Interviewer: The target is a bacterial DUF3090 family protein, with this sequence: MPSSEIELNPVDFITVGTVGPKGQRVFHLQAGKEDMIVTLIIEKEQARALSEAIHELIDDLSSRYPDRTSSGLRDPNLELRDPLEPLFRVSQMGLGYDEDRDLIVLVAQELMSSSDEDDDDDDDAAGEEQPPEPEDTEPGIVRLWCNRAQMRALSDQAMSIVQSGRPDPRQNGRLVYYWT

The starting minibinder is: MNFDRVKAIVYRDIDEDGNYVLYYILRFPDLLFYNIVYFYFDDIDDEEELEEFIEEAIERAKEFYKYFR

Predicted complex (target, then binder):
Amino acid sequence: MPSSEIELNPVDFITVGTVGPKGQRVFHLQAGKEDMIVTLIIEKEQARALSEAIHELIDDLSSRYPDRTSSGLRDPNLELRDPLEPLFRVSQMGLGYDEDRDLIVLVAQELMSSSDEDDDDDDDAAGEEQPPEPEDTEPGIVRLWCNRAQMRALSDQAMSIVQSGRPDPRQNGRLVYYWT
Amino acid sequence: MNFDRVKAIVYRDIDEDGNYVLYYILRFPDLLFYNIVYFYFDDIDDEEELEEFIEEAIERAKEFYKYFR
């Protein structure tokens, strides 16, 4: 049996928002189905990359299936909902498409803790015992099945909240690679 | 599985702590599969290390694809 997998199929809503005071805002990706709500932590740059990937996927689908309309119901309320307690922080995300159902799936994988907090005294093995969790524990997985309307709204919301922060002159350029 | 074609979009950025970060959006057009992964690095001018990260990102995306089946 998989150790920790959650699937919302399909979601009733999906959204992204920030929690915390100005300058310390933490990005939350949230989806729900019936009475289950899943909240995940992502970085600002992950939210930007997710927005761009969704945009490109929807463009690709429009090209490949020009007779399919991006219809579907979505909840217009994009505010984060309680409970806000995060399930995990995301390390890797991916998007896929189920042609038969015309649904996009977002899969998010748990970021497994490193032992960086213990670097100061690893040689001694003198620190408090913490449960060993990272080496052999499989990361949690969340699968969120969404229609195109929901995904487009998520993409727009993600870019909006990324861009509503203070300008950061340290942002760097974009490189494009092709591999064949 | 057909991972033969891939387009990588790479962002070079500096996080709030001053660390250099590369974010990869990998597109596999034959599978309609997109993958987002990131790496921290010490030196953004090292093009050989950039290519190694791209190869690692592709391998991680291939392993991650198992969750889409």

Every structure and binding outcome discussed here is computed, not measured.

What changes in the first round?

Designer: V6->I + N35->D. Binder V6 pairs its backbone with target W179 and rests against it, while binder N35 hydrogen-bonds to target Q92 and the M93 backbone. Predicted affinity is lower, so the starting design remains the parent, the one being built on. I6 keeps valine's contacts, but D35 holds Q92 and loses M93, perhaps because aspartate lacks asparagine's hydrogen-bond donor.

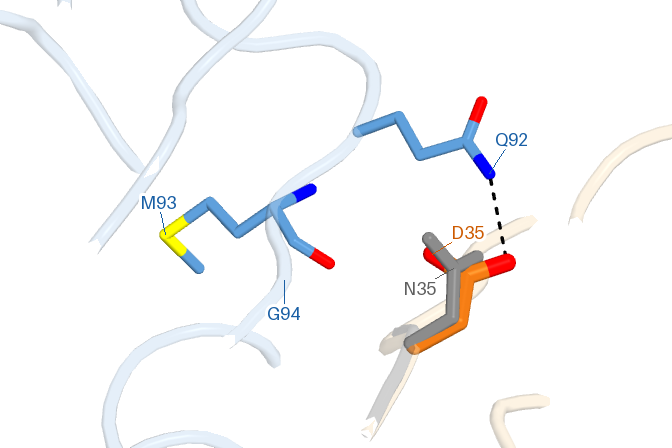
Binder N35->D beside target Q92, M93 and G94, with the old side chain gray, the new one orange and target residues blue. Only one of the repeated predictions is pictured each time, with dashes for its possible hydrogen bonds; some don't hold up in repeat predictions, and the text doesn't count them.

Interviewer: What about R5->V + A8->L?

Designer: The binder's loop residue R5 grazes target W179, and A8, on its first strand, pairs with the backbone of target Y177. These substitutions lower predicted affinity. L8 now leans on Y177, while binder helix residues L50 and I54 lose touch with it, suggesting that leucine displaces existing packing.

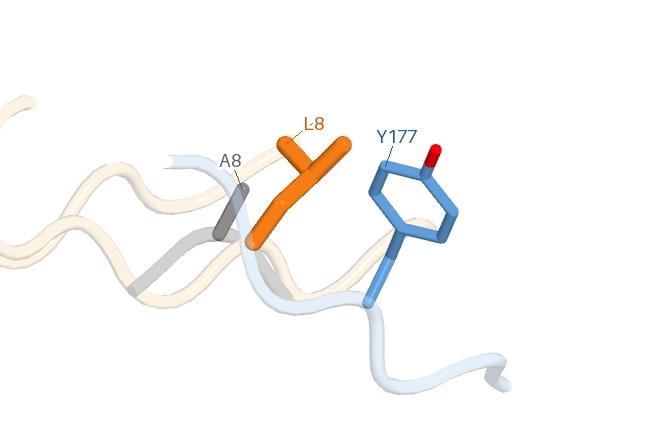
Binder A8->L next to target Y177.

Interviewer: How does R12->P + F64->S fare?

Designer: Binder R12 makes backbone hydrogen bonds with target N172 and G173. F64, on the binder's helix, covers target Q92, M93, G94, V107 and Q109. Predicted affinity comes out lower, and both new residues hardly reach the target. Proline has no backbone NH to donate and serine is too small to cover that sheet, so either could be responsible.

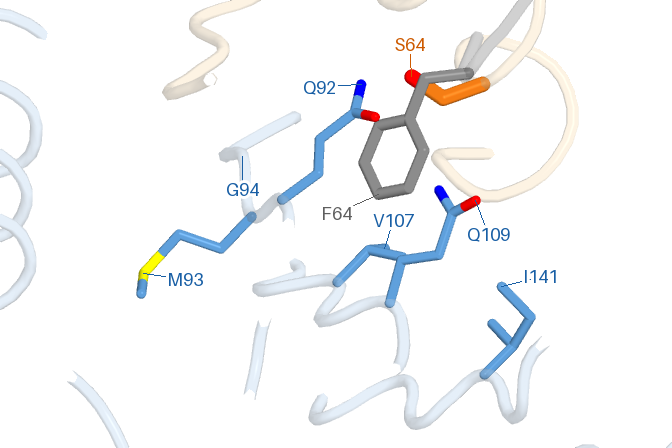
Binder F64->S with target Q92, M93, G94, V107 and Q109.

Interviewer: And P29->K + L32->I?

Designer: Binder P29, in a loop, hydrogen-bonds through its backbone to target R64. L32, on the binder's third strand, lies against target D60, L61, R64 and Y97. Predicted affinity is essentially unchanged, and the parent stays. K29 keeps the bond, and I32 keeps those neighbours except D60. The bond apparently needs no proline, and isoleucine offers similar hydrophobic bulk.

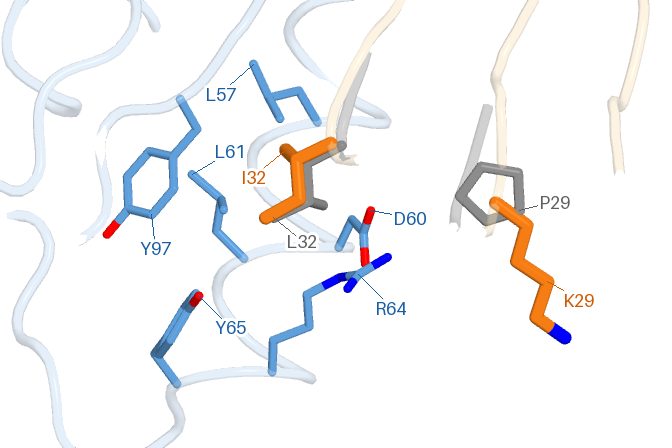
Binder P29->K + L32->I near target D60, L61, R64 and Y97.

Interviewer: What happens with Y23->Q + F64->D?

Designer: Y23, on the binder's second strand, touches target E45 and Q46, and binder F64 covers the target sheet around G94. Predicted affinity is far lower. Q23 stays against E45 and bonds to its backbone, but D64 only skims target Q92. A charge facing a largely nonpolar patch is probably costly, although this round cannot separate the substitutions.

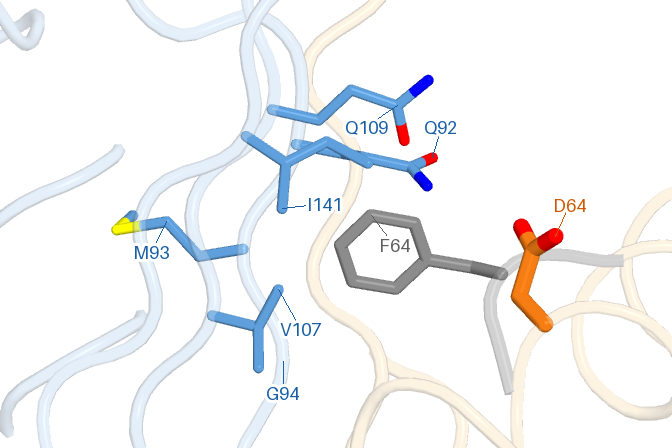
Binder F64->D with target Q92, G94, V107, Q109 and I141.

Interviewer: What comes of Y34->P + F68->N?

Designer: Y34, on the binder's third strand, pairs with the backbone of target L95 and nestles among A53, E56, L57 and L95. Binder helix residue F68 covers target G94, L95, G96, V105 and V107. The pair gives far lower predicted affinity. The binder cannot be placed reliably, so its new contacts are unknown. I suspect proline, which would disrupt strand pairing as well as remove the ring.

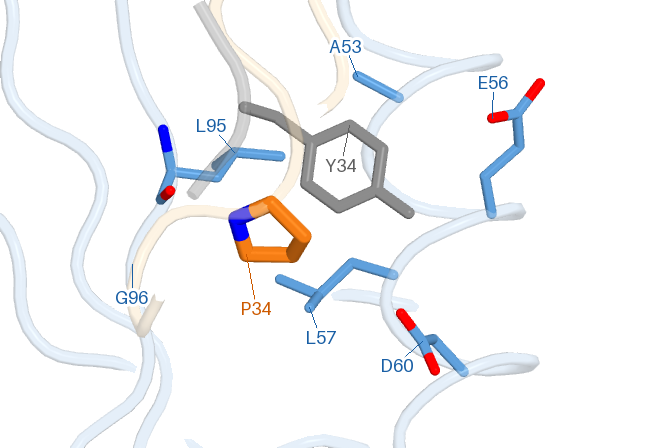
Binder Y34->P, laid onto the parent's pose, with target A53, E56, L57 and L95.

Interviewer: Where does R12->G + D13->P lead?

Designer: Binder R12 bonds to the target backbone at N172 and G173, and binder D13 sits against target E45 despite their like charges. Here predicted affinity is lower. G12 loses the backbone bonds, while P13 still touches E45. Glycine and proline both tend to destabilize strands, which may outweigh any relief from charge repulsion.

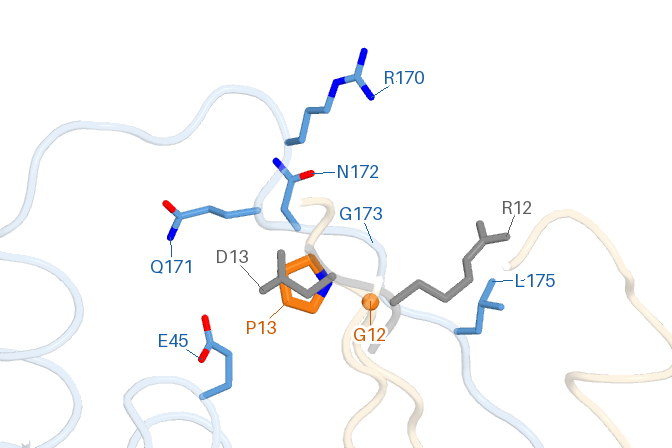
Binder R12->G + D13->P near target E45, R170, N172 and G173.

Interviewer: How about R5->N + Y11->W?

Designer: Binder R5 only brushes target W179. Binder Y11 hydrogen-bonds to target E52 and lies against E52 and R174. Predicted affinity is higher, and this design becomes the parent. N5 pairs with the W179 backbone, while W11 keeps R174, reaches target A49 and hydrogen-bonds to target E45. Elsewhere, binder Y34 gains a bond to target D60, and binder R12 loses its bond to target G173. The larger indole may bridge the target's helix and loop better, but either substitution could supply the gain.

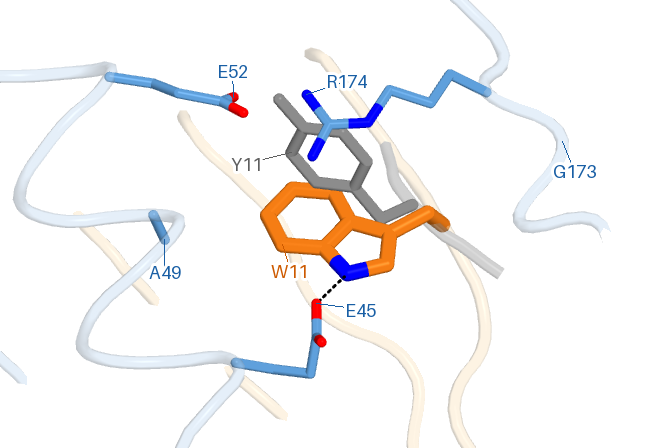
Binder Y11->W among target E45, A49, E52 and R174.

Interviewer: What does R27->Y + N35->D do to that parent?

Designer: R27, on the binder's second strand, forms a salt bridge with target D60, and binder N35 bonds to target Q92 and M93. The result is lower predicted affinity. Y27 hydrogen-bonds to target D60 and R64 but offers no positive charge, and D35 again loses the M93 bond. Both losses plausibly matter.

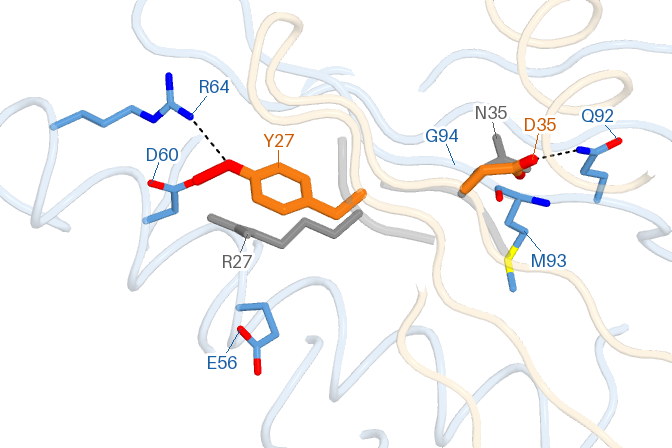
Binder R27->Y + N35->D with target D60, R64, Q92 and M93.

Interviewer: And A8->P + Y38->P?

Designer: Binder A8 pairs with target Y177, and Y38, on the binder's third strand, contacts target Q46 and S91. Predicted affinity ends up far lower. P38 retains Q46, but P8 loses its backbone bond, and binder N5 and V6 lose theirs to target W179. Proline probably unzips this stretch of the shared sheet, though position 38 may contribute too.

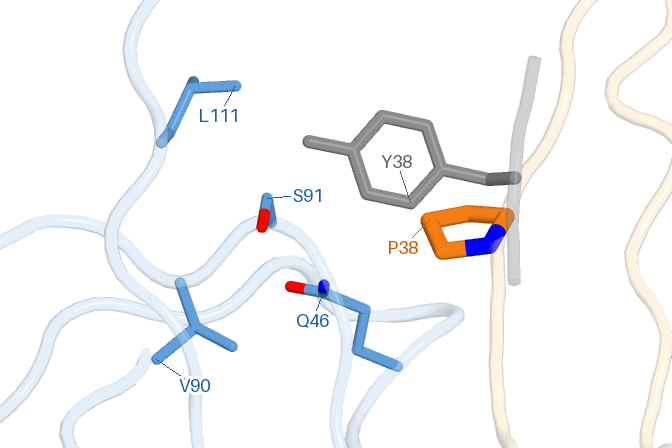
Binder Y38->P beside target Q46, V90, S91 and L111.

Interviewer: What is the effect of Y23->N + F68->V?

Designer: Binder Y23 rests on target E45 and Q46, while binder F68 spans the target sheet around G96 and V105. Predicted affinity holds about level, so the parent is kept. N23 has little contact left, and V68 still meets target G94, G96 and V107. Neither aromatic ring appears essential.

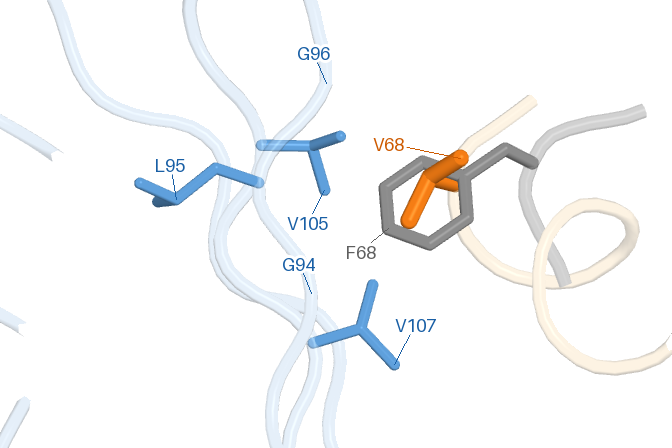
Binder F68->V with target G94, L95, G96, V105 and V107.

Interviewer: How does V10->M + F68->D turn out?

Designer: Binder V10 pairs with the backbone of target L175 and touches Y177, and binder F68 lies on the sheet just described. There is no clear change in predicted affinity, and neither substitution is adopted. M10 keeps the pairing and settles against L175, while D68 makes only glancing contact. Position 68, near the binder's end, may contribute little, although methionine could be masking a loss.

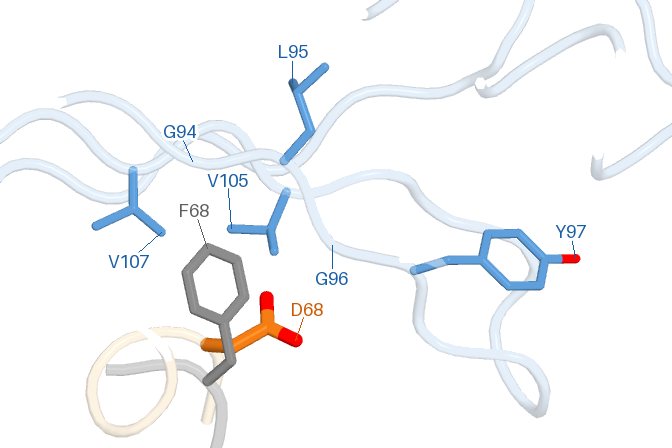
Binder F68->D with target G94, L95, G96, Y97, V105 and V107.

Interviewer: What about R12->Q + Y34->M?

Designer: In this parent, binder R12 only grazes target N172 and G173. Binder Y34 sits among target A53, E56, L57 and L95 and hydrogen-bonds to D60. Predicted affinity is lower than the parent's. Q12 remains peripheral, and M34 preserves the packing and strand pairing but loses the D60 bond, so tyrosine's hydroxyl may matter. Binder N5 and V6 also lose their bonds to target W179, which clouds the cause.

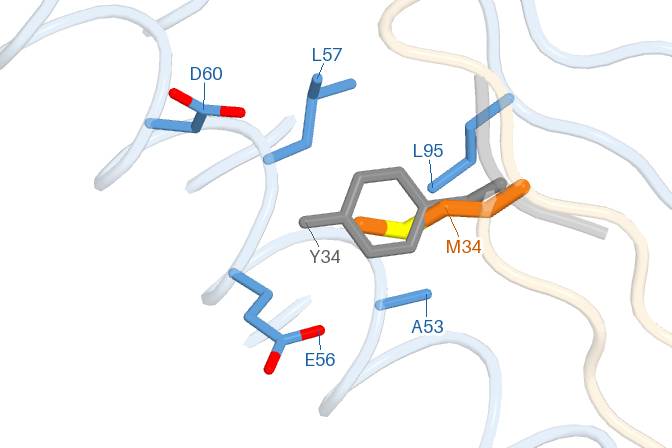
Binder Y34->M among target A53, E56, L57, D60 and L95.

Interviewer: What follows from P29->A + I36->V?

Designer: Binder P29 bonds through its backbone to target R64. I36, on the binder's third strand, pairs with target M93 and tucks against A49, L50 and M93. This variant has lower predicted affinity. A29 keeps its bond, but V36 no longer reaches target L50. Since position 29 tolerates lysine in an earlier round, the shorter side chain at 36 is the likelier cause.

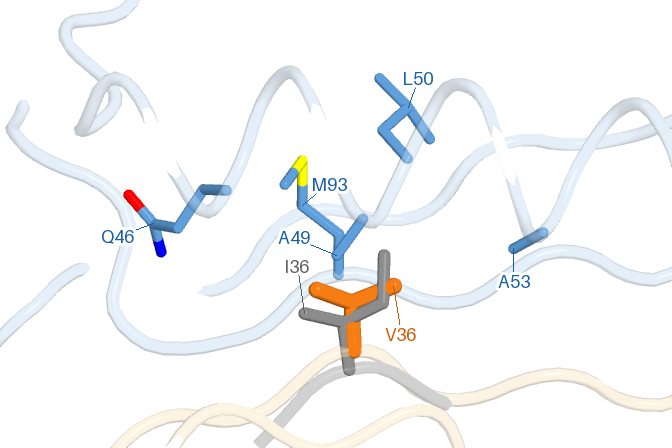
Binder I36->V near target A49, L50, A53 and M93.

Interviewer: And I36->E + F64->M?

Designer: Binder I36 fills that hydrophobic spot between the target's helix and strand, and binder F64 lies across the target sheet. Predicted affinity is much lower. E36 loses both the packing and the pairing with target M93, while M64 retains only target Q92 and V107. The cost of burying a carboxylate probably dislodges the strand, and methionine may cover the sheet less well than a flat ring.

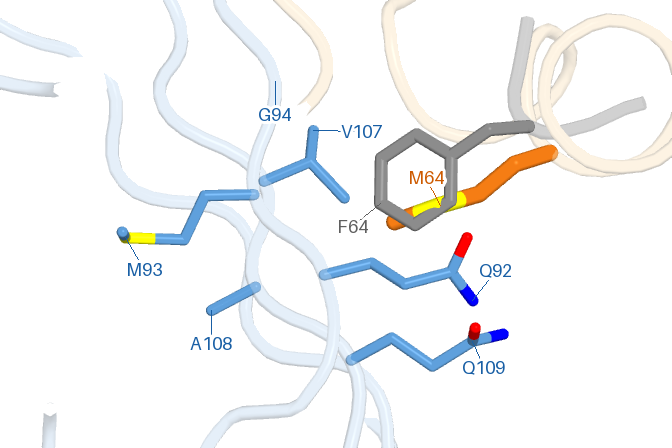
Binder F64->M with target Q92, M93, G94, V107 and Q109.

Interviewer: How does I9->T + L50->I compare?

Designer: Binder I9 lightly contacts target E56, R174, L175 and V176, and binder L50 just reaches target L175 and Y177. Predicted affinity comes out higher, making this the new parent. I50 sits against Y177, while T9 remains loosely engaged. Closer helix packing may help, and threonine suits a partly exposed strand, but these small contact changes do not fully explain the gain.

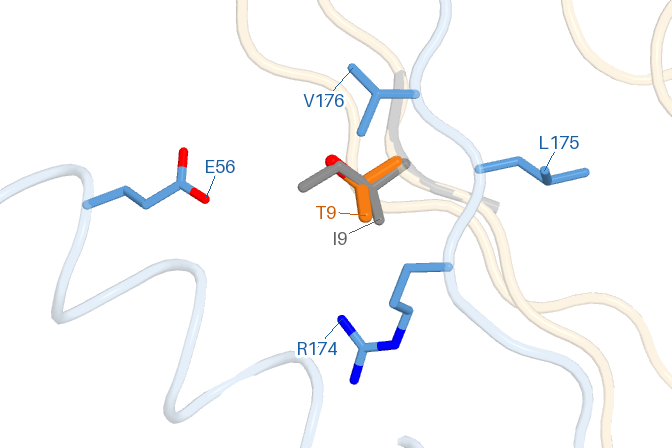
Binder I9->T beside target E56, R174, L175 and V176.

Interviewer: What happens with W11->Y + D13->G?

Designer: Binder W11 hydrogen-bonds to target E45 and touches A49 and R174, and binder D13 lies against E45. Together the substitutions lower predicted affinity, so the parent stands. Y11 contacts target R48 and R174 but loses A49 and the E45 bond, and G13 scarcely meets E45. That fits a preference for tryptophan, though glycine may also loosen the strand.

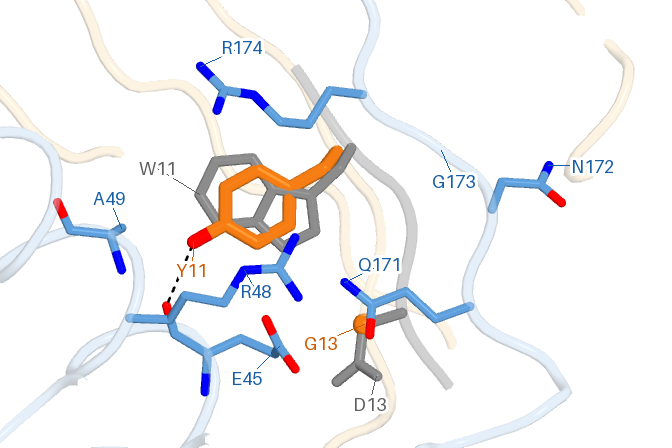
Binder W11->Y + D13->G near target E45, R48, A49 and R174.

Interviewer: Which design is best overall?

Designer: The one carrying R5->N + I9->T + Y11->W + L50->I. Its interface is modelled with confidence, and its predicted affinity is far higher than the starting design's. Its sequence is: MNFDNVKATVWRDIDEDGNYVLYYILRFPDLLFYNIVYFYFDDIDDEEEIEEFIEEAIERAKEFYKYFR

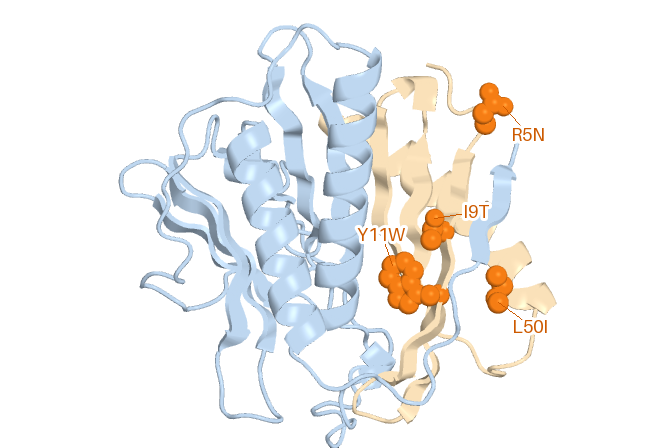
The whole final complex, with the target pale blue, the binder pale orange and side chains that differ from the start as orange spheres.

Interviewer: What does this target want from a binder?

Designer: The predictions favor backbone pairing along two target strands: binder residues 6, 8 and 10 with target W179, Y177 and L175, and binder residues 34 and 36 with target L95 and M93.

Side-chain preferences are inferences, because the substitutions come in pairs. The binder appears best served by isoleucine at 36 to reach target L50, phenylalanine at 64 to cover the sheet, and tryptophan at 11 between target A49 and R174. A small alanine at 8 seems to leave room for binder I50 and I54 against target Y177. Among polar contacts, the predictions favor arginine at 27 and tyrosine at 34 facing target D60, and asparagine at 35 bonding to target Q92 and M93.

Binder positions 23, 29 and 68 look more forgiving, and 32 accepts leucine or isoleucine. The predictions argue against proline or glycine in the pairing strands, acidic residues at 35, 36 or 64, and smaller side chains at 36 or 64.